How do you get a small helical protein to hold on to a surface that is part oil and part salt? On our target, the CysO-cysteine peptidase from Actinomycetota, leucine and aromatic side chains lie among acidic and basic ones. A binder has to cover the former without leaving the latter stripped of water and short of partners.

Here is the target: MLRIDRSIYDQIVAHARRDHPDEACGVVAGPEGSDRPERFVEMINAERSPTFYRFDSLEQLKVWREMDDNDEEPVVIYHSHTATEAYPSRTDISYASEPGAHYVLVSTRDSDTVEFRSYRIVDGEVTEEPVQVTGGDRGGQ

And here is our starting minibinder, 82 residues long: FEELIKKLKELLEAQPENPGKESEIARVLVKFLRKIKEKFSSGDESVDEMYERLIEILEKYEDLQAIAEYVKEFYKEVKENQ

Structure prediction before any mutation:
């Protein structure tokens, strides 16, 4: 199950919609071992493509280095599809190298509908998981 | 150090067969940069050789030139801030 704060959920969806018709991508960092997506990191789609995404190599190095400095890991890796369903393509599966991450897809094919789905991708095997959007903390305790 | 060099070369040379390895390259480079910083702080004179070998590898790949420049600035900053 992916548990994700509404503010982060909204940022992912907003990024996907803003970049349409190109695929958007990024990461949500969280403390190592926490399974808590906490820090939204919008990233550049180096492909600038409606059918594929790839992180810019320098940006990826900087982001992964920052996570390492903060004892964080990529909890969510997300990208968007602009003409197809929110399901990882064969290429997306082959590029999935973070088996501990939640792979989130947002489809922008229908501007009236939010298609937001989460997957585990481990050794080429894809398993969909439920998404629970939390309304945020109730008072900071 | 030699293990990190070997791993980096393996990832870069096998790129066509293993397209999902970009995250692994990033992780190896992060470890490289951390080790350079540690060796410099401890006064280990081998750090210059470690840096030069990393740059030599990165400069062979046209799509890694921006990373090579980033590593050069990183090393300059490590020397200036120590």
């Amino acid at each position: 199950m992916l548990r994700i704060d509404r503010s982060i959920y909204d940022q992912i969806v907003a990024h996907a919609r803003r970049d349409h018709p190109d695929e958007a991508c990024g990461v949500v960092a969280g403390p190592e071992g926490s399974d808590r997506p906490e820090r939204f990191v919008e990233m550049i789609n180096a492909e600038r493509s409606p059918t594929f995404y790839r992180f810019d190599s320098l940006e990826q190095l900087k982001v992964w280095r920052e996570m390492d400095d903060n004892d964080e890991e990529p909890v969510v890796i997300y990208h968007s599809h602009t003409a197809t369903e929110a399901y990882p393509s064969r290429t997306d599966i082959s590029y999935a190298s973070e088996p501990g991450a939640h792979y989130v897809l947002v489809s922008t094919r229908d501007s009236d509908t939010v298609e937001f789905r989460s997957y585990r991708i481990v050794d080429g095997e894809v398993t969909e998981e439920p998404v629970q959007v939390t309304g945020g903390d109730r008072g900071g305790q | 150090f030699e293990e990190l060099i070997k791993k980096l070369k393996e990832l870069l040379e096998a790129q066509p067969e293993n397209p999902g390895k970009e995250s692994e390259i990033a992780r190896v480079l992060v470890k490289f940069l951390r080790k350079i910083k540690e060796k410099f702080s401890s006064g280990d004179e081998s750090v210059d050789e470690m840096y030069e070998r990393l740059i030599e590898i990165l400069e062979k790949y046209e799509d890694l030139q921006a990373i090579a420049e980033y590593v050069k600035e990183f090393y300059k900053e490590v020397k200036e801030n120590q």

The binder's second and fourth helices lie against the target helix bearing L58, L61, W64 and R65, while a binder loop reaches the target's S94 and Y95. Our verdicts on binding come from predicted structures, so both structures and outcomes are computed, not measured. Each step makes substitutions in the running best and is compared with it.

## Step 1

We begin with E22Y/L29A/R34Y in helix 2. The binder's E22 and R34 form salt bridges with the target's R54 and D68, and its L29 rests on target L61. This trio, applied to the binder, is predicted to yield much looser binding. No reliable pose emerges. Removing charge pairs and hydrophobic bulk together may be too much, but we cannot apportion the blame.

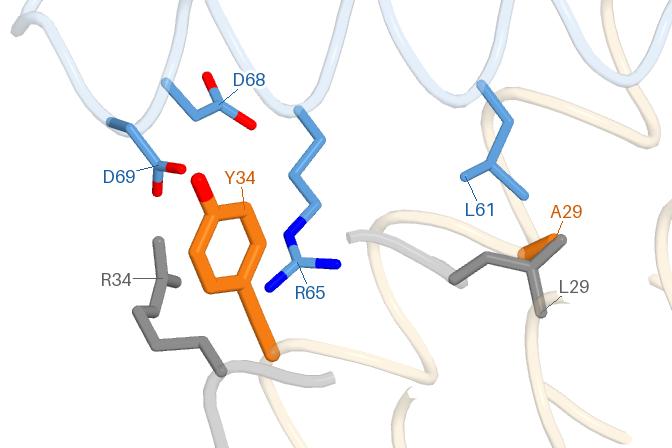
R34Y and L29A near target L61, R65, D68 and D69, with old side chains gray, new ones orange and target residues blue. Here and below, any dashes link polar atoms that lie close in one sampled model; the description keeps to bonds found in a majority of the models.

## Step 2

Next is A26I/R27K/A66R. Binder A26 lies against target Q60, R27 pairs with target E98, and A66 grazes target L58. Within the binding region, this set favors predicted binding, and it becomes the running best. I26 extends to target L61 and W64, K27 keeps the E98 bridge, and R66 packs against L58 while bridging to target D56. Binder L33 also meets target R65, as L29 eases off L61. Fuller packing and the added charge pair plausibly both help.

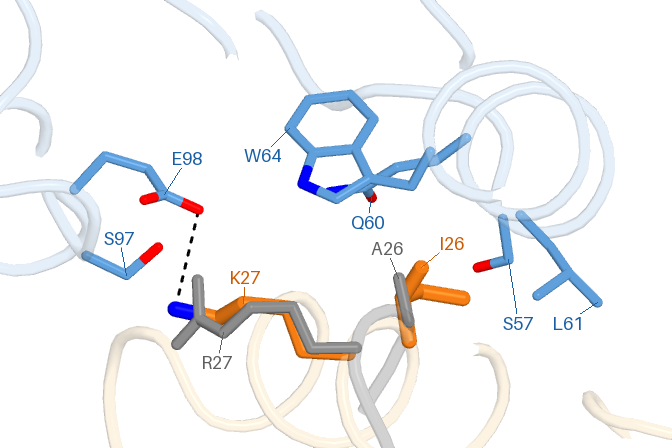
A26I and R27K with target Q60, L61, W64 and E98.

## Step 3

Binder V30 nestles against target W64, R65 and D68. If we introduce V30L, what we see is looser predicted binding. Leucine reaches target L61 but leaves D68, and binder I26 and L33 lose their hold on W64 and R65. The longer side chain seems to displace its neighbors.

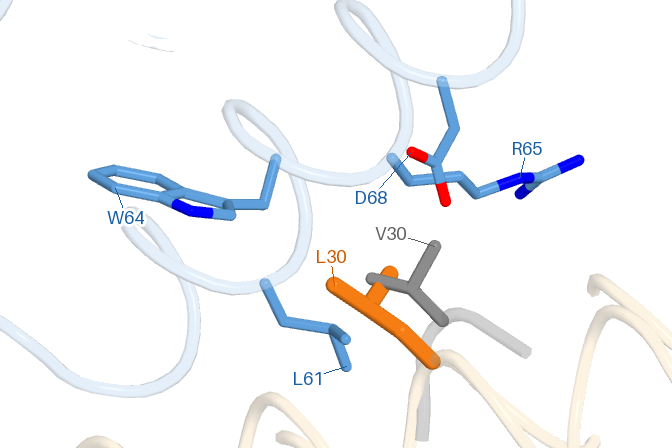
V30L among target L61, W64, R65 and D68.

## Step 4

Now take E22R/L29A, where E22 bridges to target R54 and L29 only brushes target L61. Applied to this binder, the pair yields a far looser binder in the prediction. R22 puts positive charge beside R54, and binder I26 slips off target W64. Repulsion is a likely cause, although L29A may contribute.

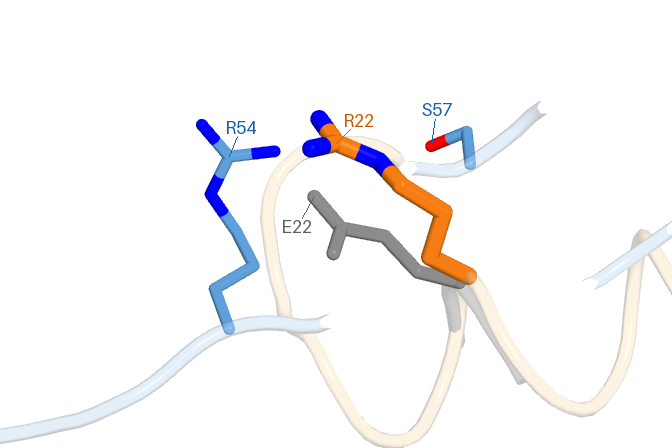
E22R beside target R54 and S57.

## Step 5

P19Y changes the loop proline that sits on target S94 and Y95. It has a neutral influence on predicted binding, so we keep proline. Tyrosine touches the same residues, and its larger ring apparently adds little.

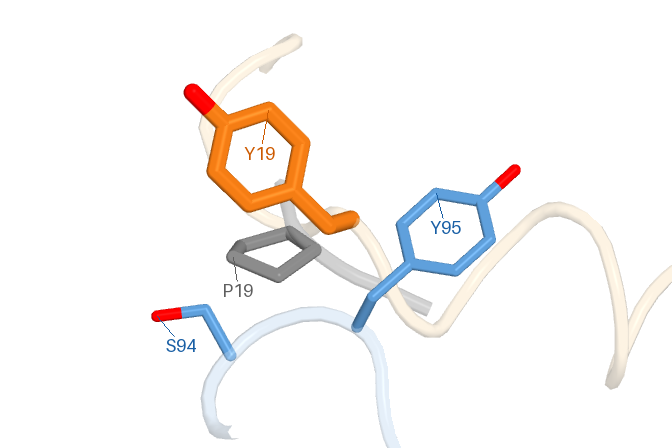
P19Y with target S94 and Y95.

## Step 6

P19E/L33D replaces that same proline and the leucine lying on target R65. If we introduce these acids, modelled binding becomes much looser. E19 loses target Y95, and binder I26 loses W64. D33 does bridge to R65, and binder K37 to target D69, but these charge pairs seem unable to repay the lost nonpolar contact.

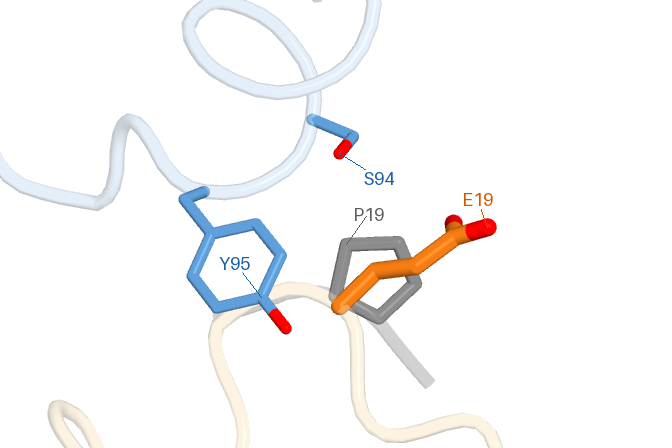
P19E with target S94 and Y95.

## Step 7

Consider P19K/S23D/R66F. Besides the proline on target S94 and Y95, this changes S23, hydrogen-bonded to target Q60, and R66, which engages target D56 and L58. The combination yields a weaker predicted binder. K19 and D23 both hydrogen-bond to Q60, and D23 also to target S97, but F66 merely skims target F55. Losing the arginine's contacts may outweigh the new bonds.

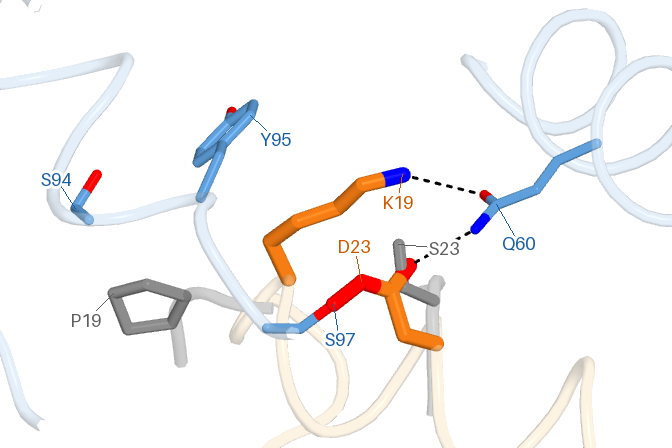
S23D and P19K near target Q60, S94, Y95 and S97.

## Step 8

In I26Q/R34Y, we replace the isoleucine on target Q60, L61 and W64 and the arginine paired with target D68. The pair strongly disfavors computed binding. Q26 hydrogen-bonds to the backbone of target S57 but gives up W64, and Y34 finds no lasting partner. Binder S23, L33 and Y70 also shed contacts, suggesting that the whole face sits less snugly.

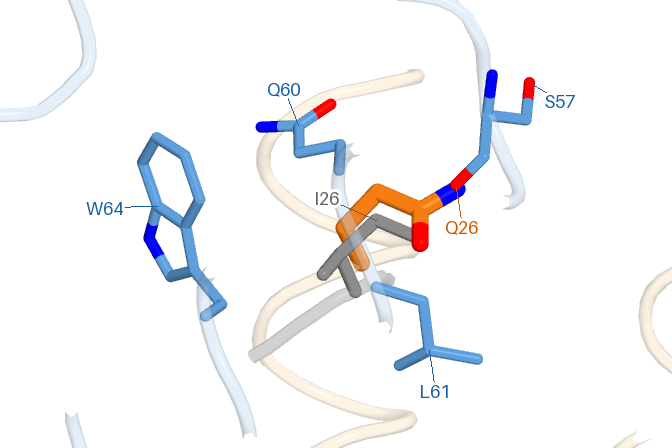
I26Q among target S57, Q60, L61 and W64.

## Step 9

Binder E24 and L29 only graze target S97 and L61, respectively. If we introduce E24Q/L29F, we see much looser predicted binding. Q24 has no steady contact and F29 still hardly meets L61, while binder P19 and I67 lose target Y95 and S57. These small shifts do not explain so large an effect; perhaps phenylalanine disturbs the binder's own packing.

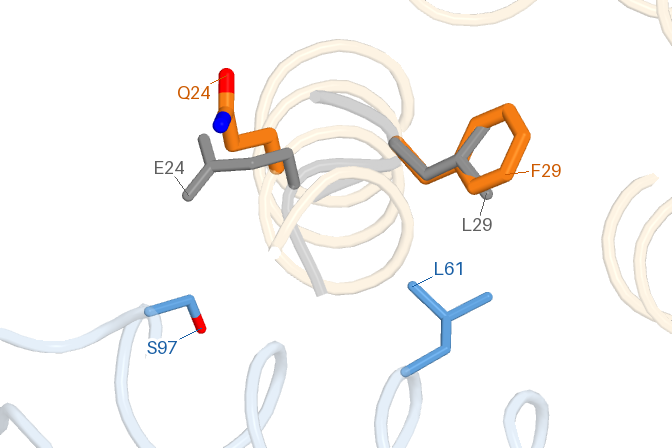
L29F and E24Q with target L61 and S97.

## Step 10

R34K/F74Q alters the arginine that both packs against and bridges to target D68, and the phenylalanine on target R65. Applied here, it yields a looser binder in the model. K34 keeps the bridge and Q74 hydrogen-bonds to R65, but neither retains the packing. Polar pairing alone may not replace that surface contact.

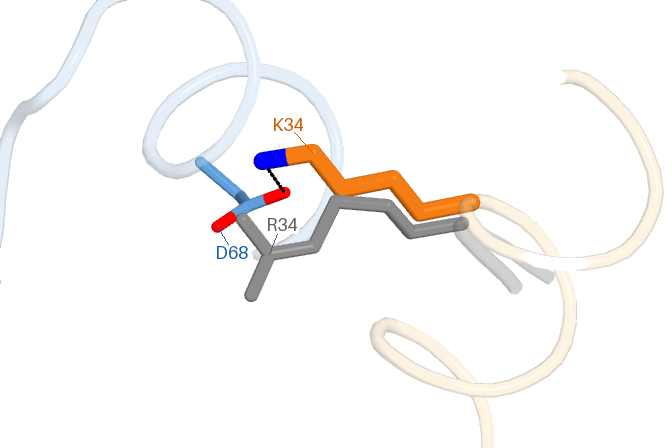
R34K with target D68.

## Step 11

Now we try I26S/Y70V/F74Q. Binder I26 covers target Q60, L61 and W64; Y70 spans target L58, L61, K62 and R65, hydrogen-bonding to the last; and F74 also lies on R65. This set heavily disfavors predicted binding. The complex has no dependable pose, probably because so much nonpolar surface disappears at once.

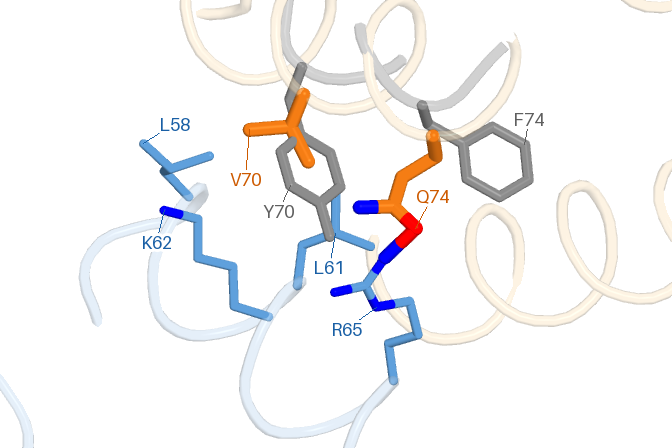
Y70V and F74Q with target L58, L61, K62 and R65.

## Step 12

Binder S23 bonds to target Q60, E24 brushes S97, and L33 rests on R65. If we introduce S23T/E24F/L33M, predicted binding holds steady, and the running best stays. T23 adds a hydrogen bond to S97, F24 leans on that serine, and M33 also reaches target L61. Extra contacts need not bring a net gain.

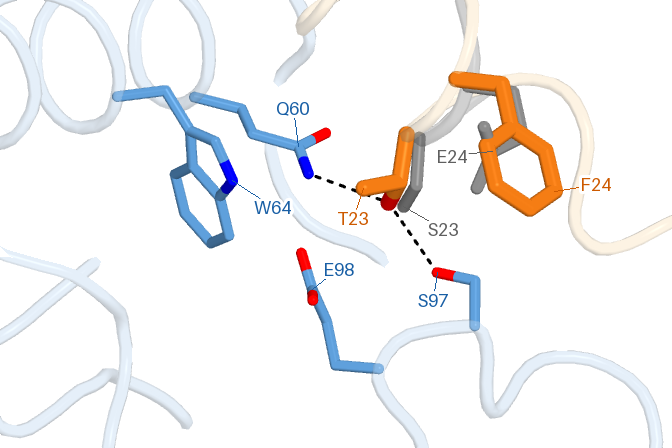
S23T and E24F near target Q60, W64, S97 and E98.

## Step 13

P19R/V30L/Y70Q changes the proline on target S94 and Y95, the valine on W64, R65 and D68, and the tyrosine stretching from L58 to R65. It yields a far looser predicted binder. There is no trustworthy pose to inspect. V30L was already unfavorable alone, and removing the aromatic ring likely compounds the loss.

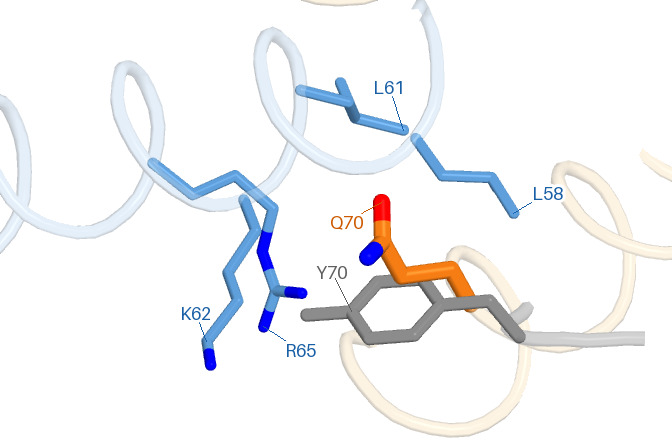
Y70Q with target L58, L61, K62 and R65.

## Step 14

With P19Q/S23T, we revisit the proline on target S94 and Y95 and the serine bonded to target Q60. The pair favors computed binding and gives us a new running best. Q19 lies against Y95, and T23 preserves the hydrogen bond. Threonine's methyl may improve the fit, but S23T also appeared in a neutral set, so neither substitution can claim the credit.

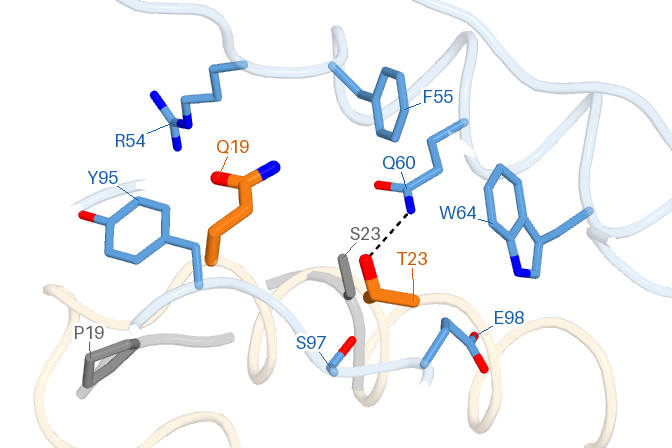
S23T and P19Q near target Q60, W64, Y95 and E98.

## Step 15

Binder N18 skims target S94, while R66 engages target D56 and L58. If we introduce N18R/R66F, we see looser predicted binding. R18 makes no stable contact, F66 scarcely reaches L58, and binder I67 loses that leucine. As in step 7, giving up the D56 salt bridge is a plausible cost.

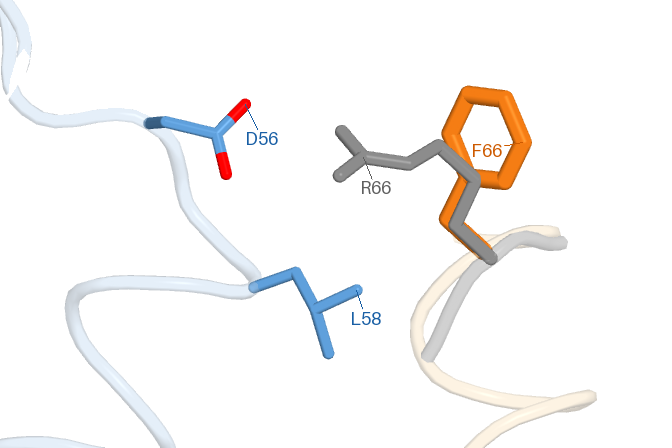
R66F beside target D56 and L58.

## Step 16

E17A/N18T lies in the binder loop, where E17 has no steady partner and N18 just brushes target S94. It yields a binder predicted to match the running best, and is not kept. Neither new residue holds on to the target, so presumably little is at stake.

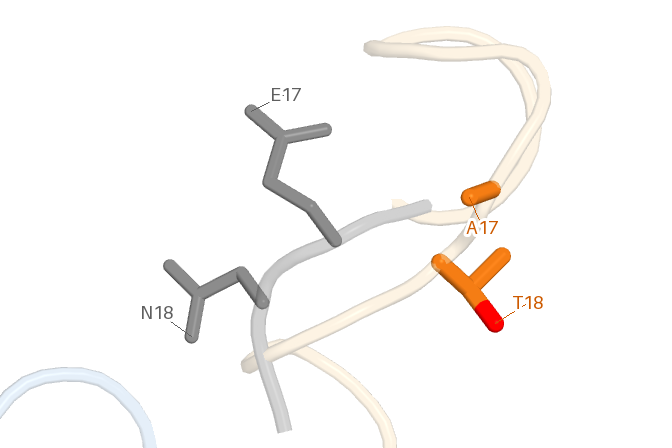
N18T and E17A, with the old binder laid onto the new pose and no target residue close enough to draw.

## Step 17

F1P changes the binder's first residue, which makes no lasting contact with the target. It favors predicted binding and joins the running best. Proline makes no such contact either, so the interface does not explain the gain; an effect on the start of the first helix is only a guess.

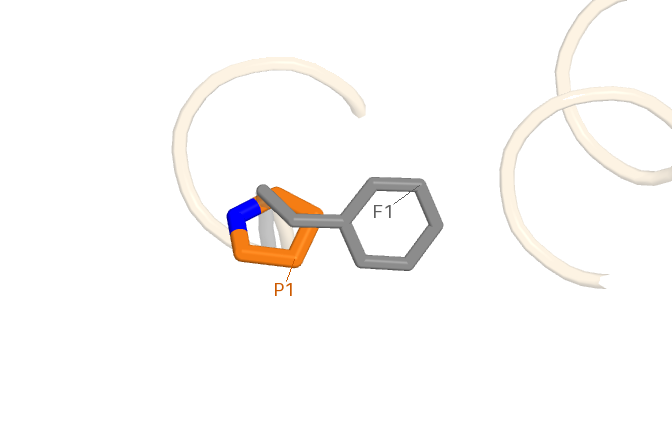
F1P, with no target residue near enough to show.

## Step 18

Binder E22 bridges to target R54, while S46 and Q65 have no steady target contacts. If we introduce E22I/S46M/Q65K, modelled binding stays about level, and we keep the running best. I22 lightly touches target R54, S57 and Q60, binder T23 loses its packing on target E98, and M46 and K65 remain unengaged. The R54 bridge thus looks dispensable in this setting.

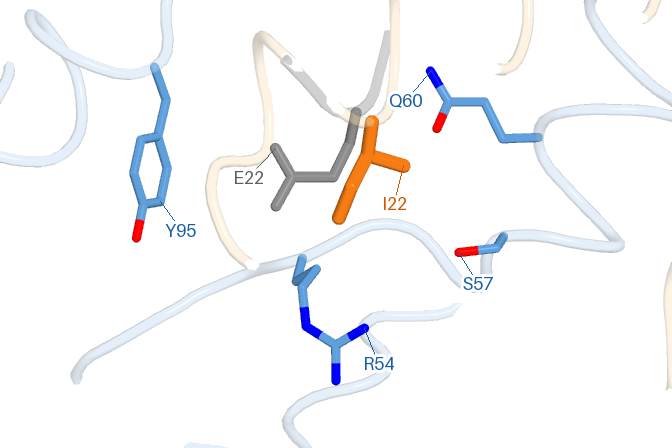
E22I near target R54, S57, Q60 and Y95.

## Step 19

Y70P replaces the helix 4 tyrosine lying across target L58, L61, K62 and R65. Applied alone, it yields a much looser predicted binder. Proline barely reaches L58, and binder I67 lets go of target S57 and L61. We lose the ring and its hydrogen bond, and proline probably distorts the helix too.

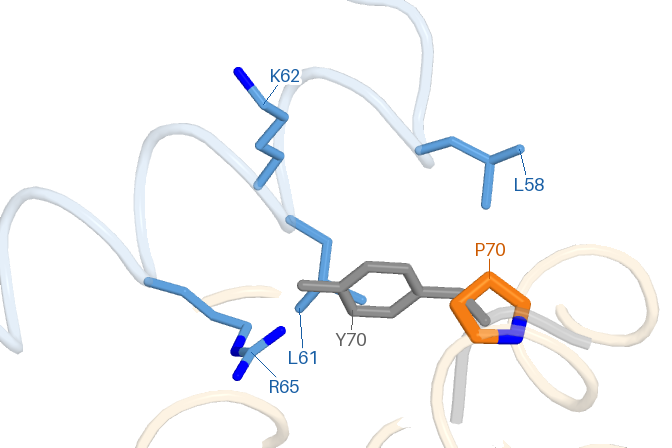
Y70P with target L58, L61, K62 and R65.

## What this target wants

The best design overall carries F1P/P19Q/S23T/A26I/R27K/A66R. It has a confidently modelled interface and is predicted to bind far better than the start.

Its sequence is: PEELIKKLKELLEAQPENQGKETEIIKVLVKFLRKIKEKFSSGDESVDEMYERLIEILEKYEDLQRIAEYVKEFYKEVKENQ

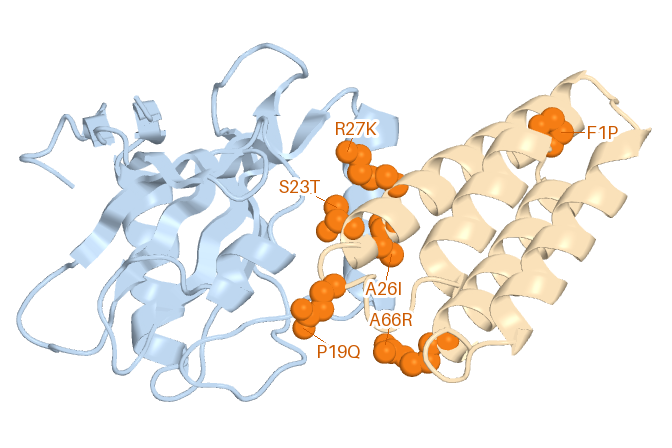
The whole final complex, with the target pale blue, the binder pale orange and side chains that differ from the start as orange spheres.

The predictions favor a closely fitted nonpolar center. On helix 2, that means isoleucine at 26 over target L61 and W64, compact valine at 30, and a hydrophobic residue at 33 against target R65. On helix 4, I67 covers target L58 and L61, while the aromatic Y70 and F74 lie along R65.

Around that center, they favor complementary polar groups: a small hydroxyl side chain at 23 for target Q60, lysine at 27 for E98, and arginines at 34 and 66 for D68 and D56. Much of this evidence comes from combined substitutions, so individual contributions remain uncertain. Position 22 can apparently do without its acid, and loop position 19 accommodates proline, tyrosine or glutamine.

The models argue against positive charge facing target R54, leucine at 30, and proline at 70. Sets that alter L29 or put charge at 19 also fare poorly. Above all, they discourage trading the central packing for polar side chains, even when those bring a new hydrogen bond or salt bridge.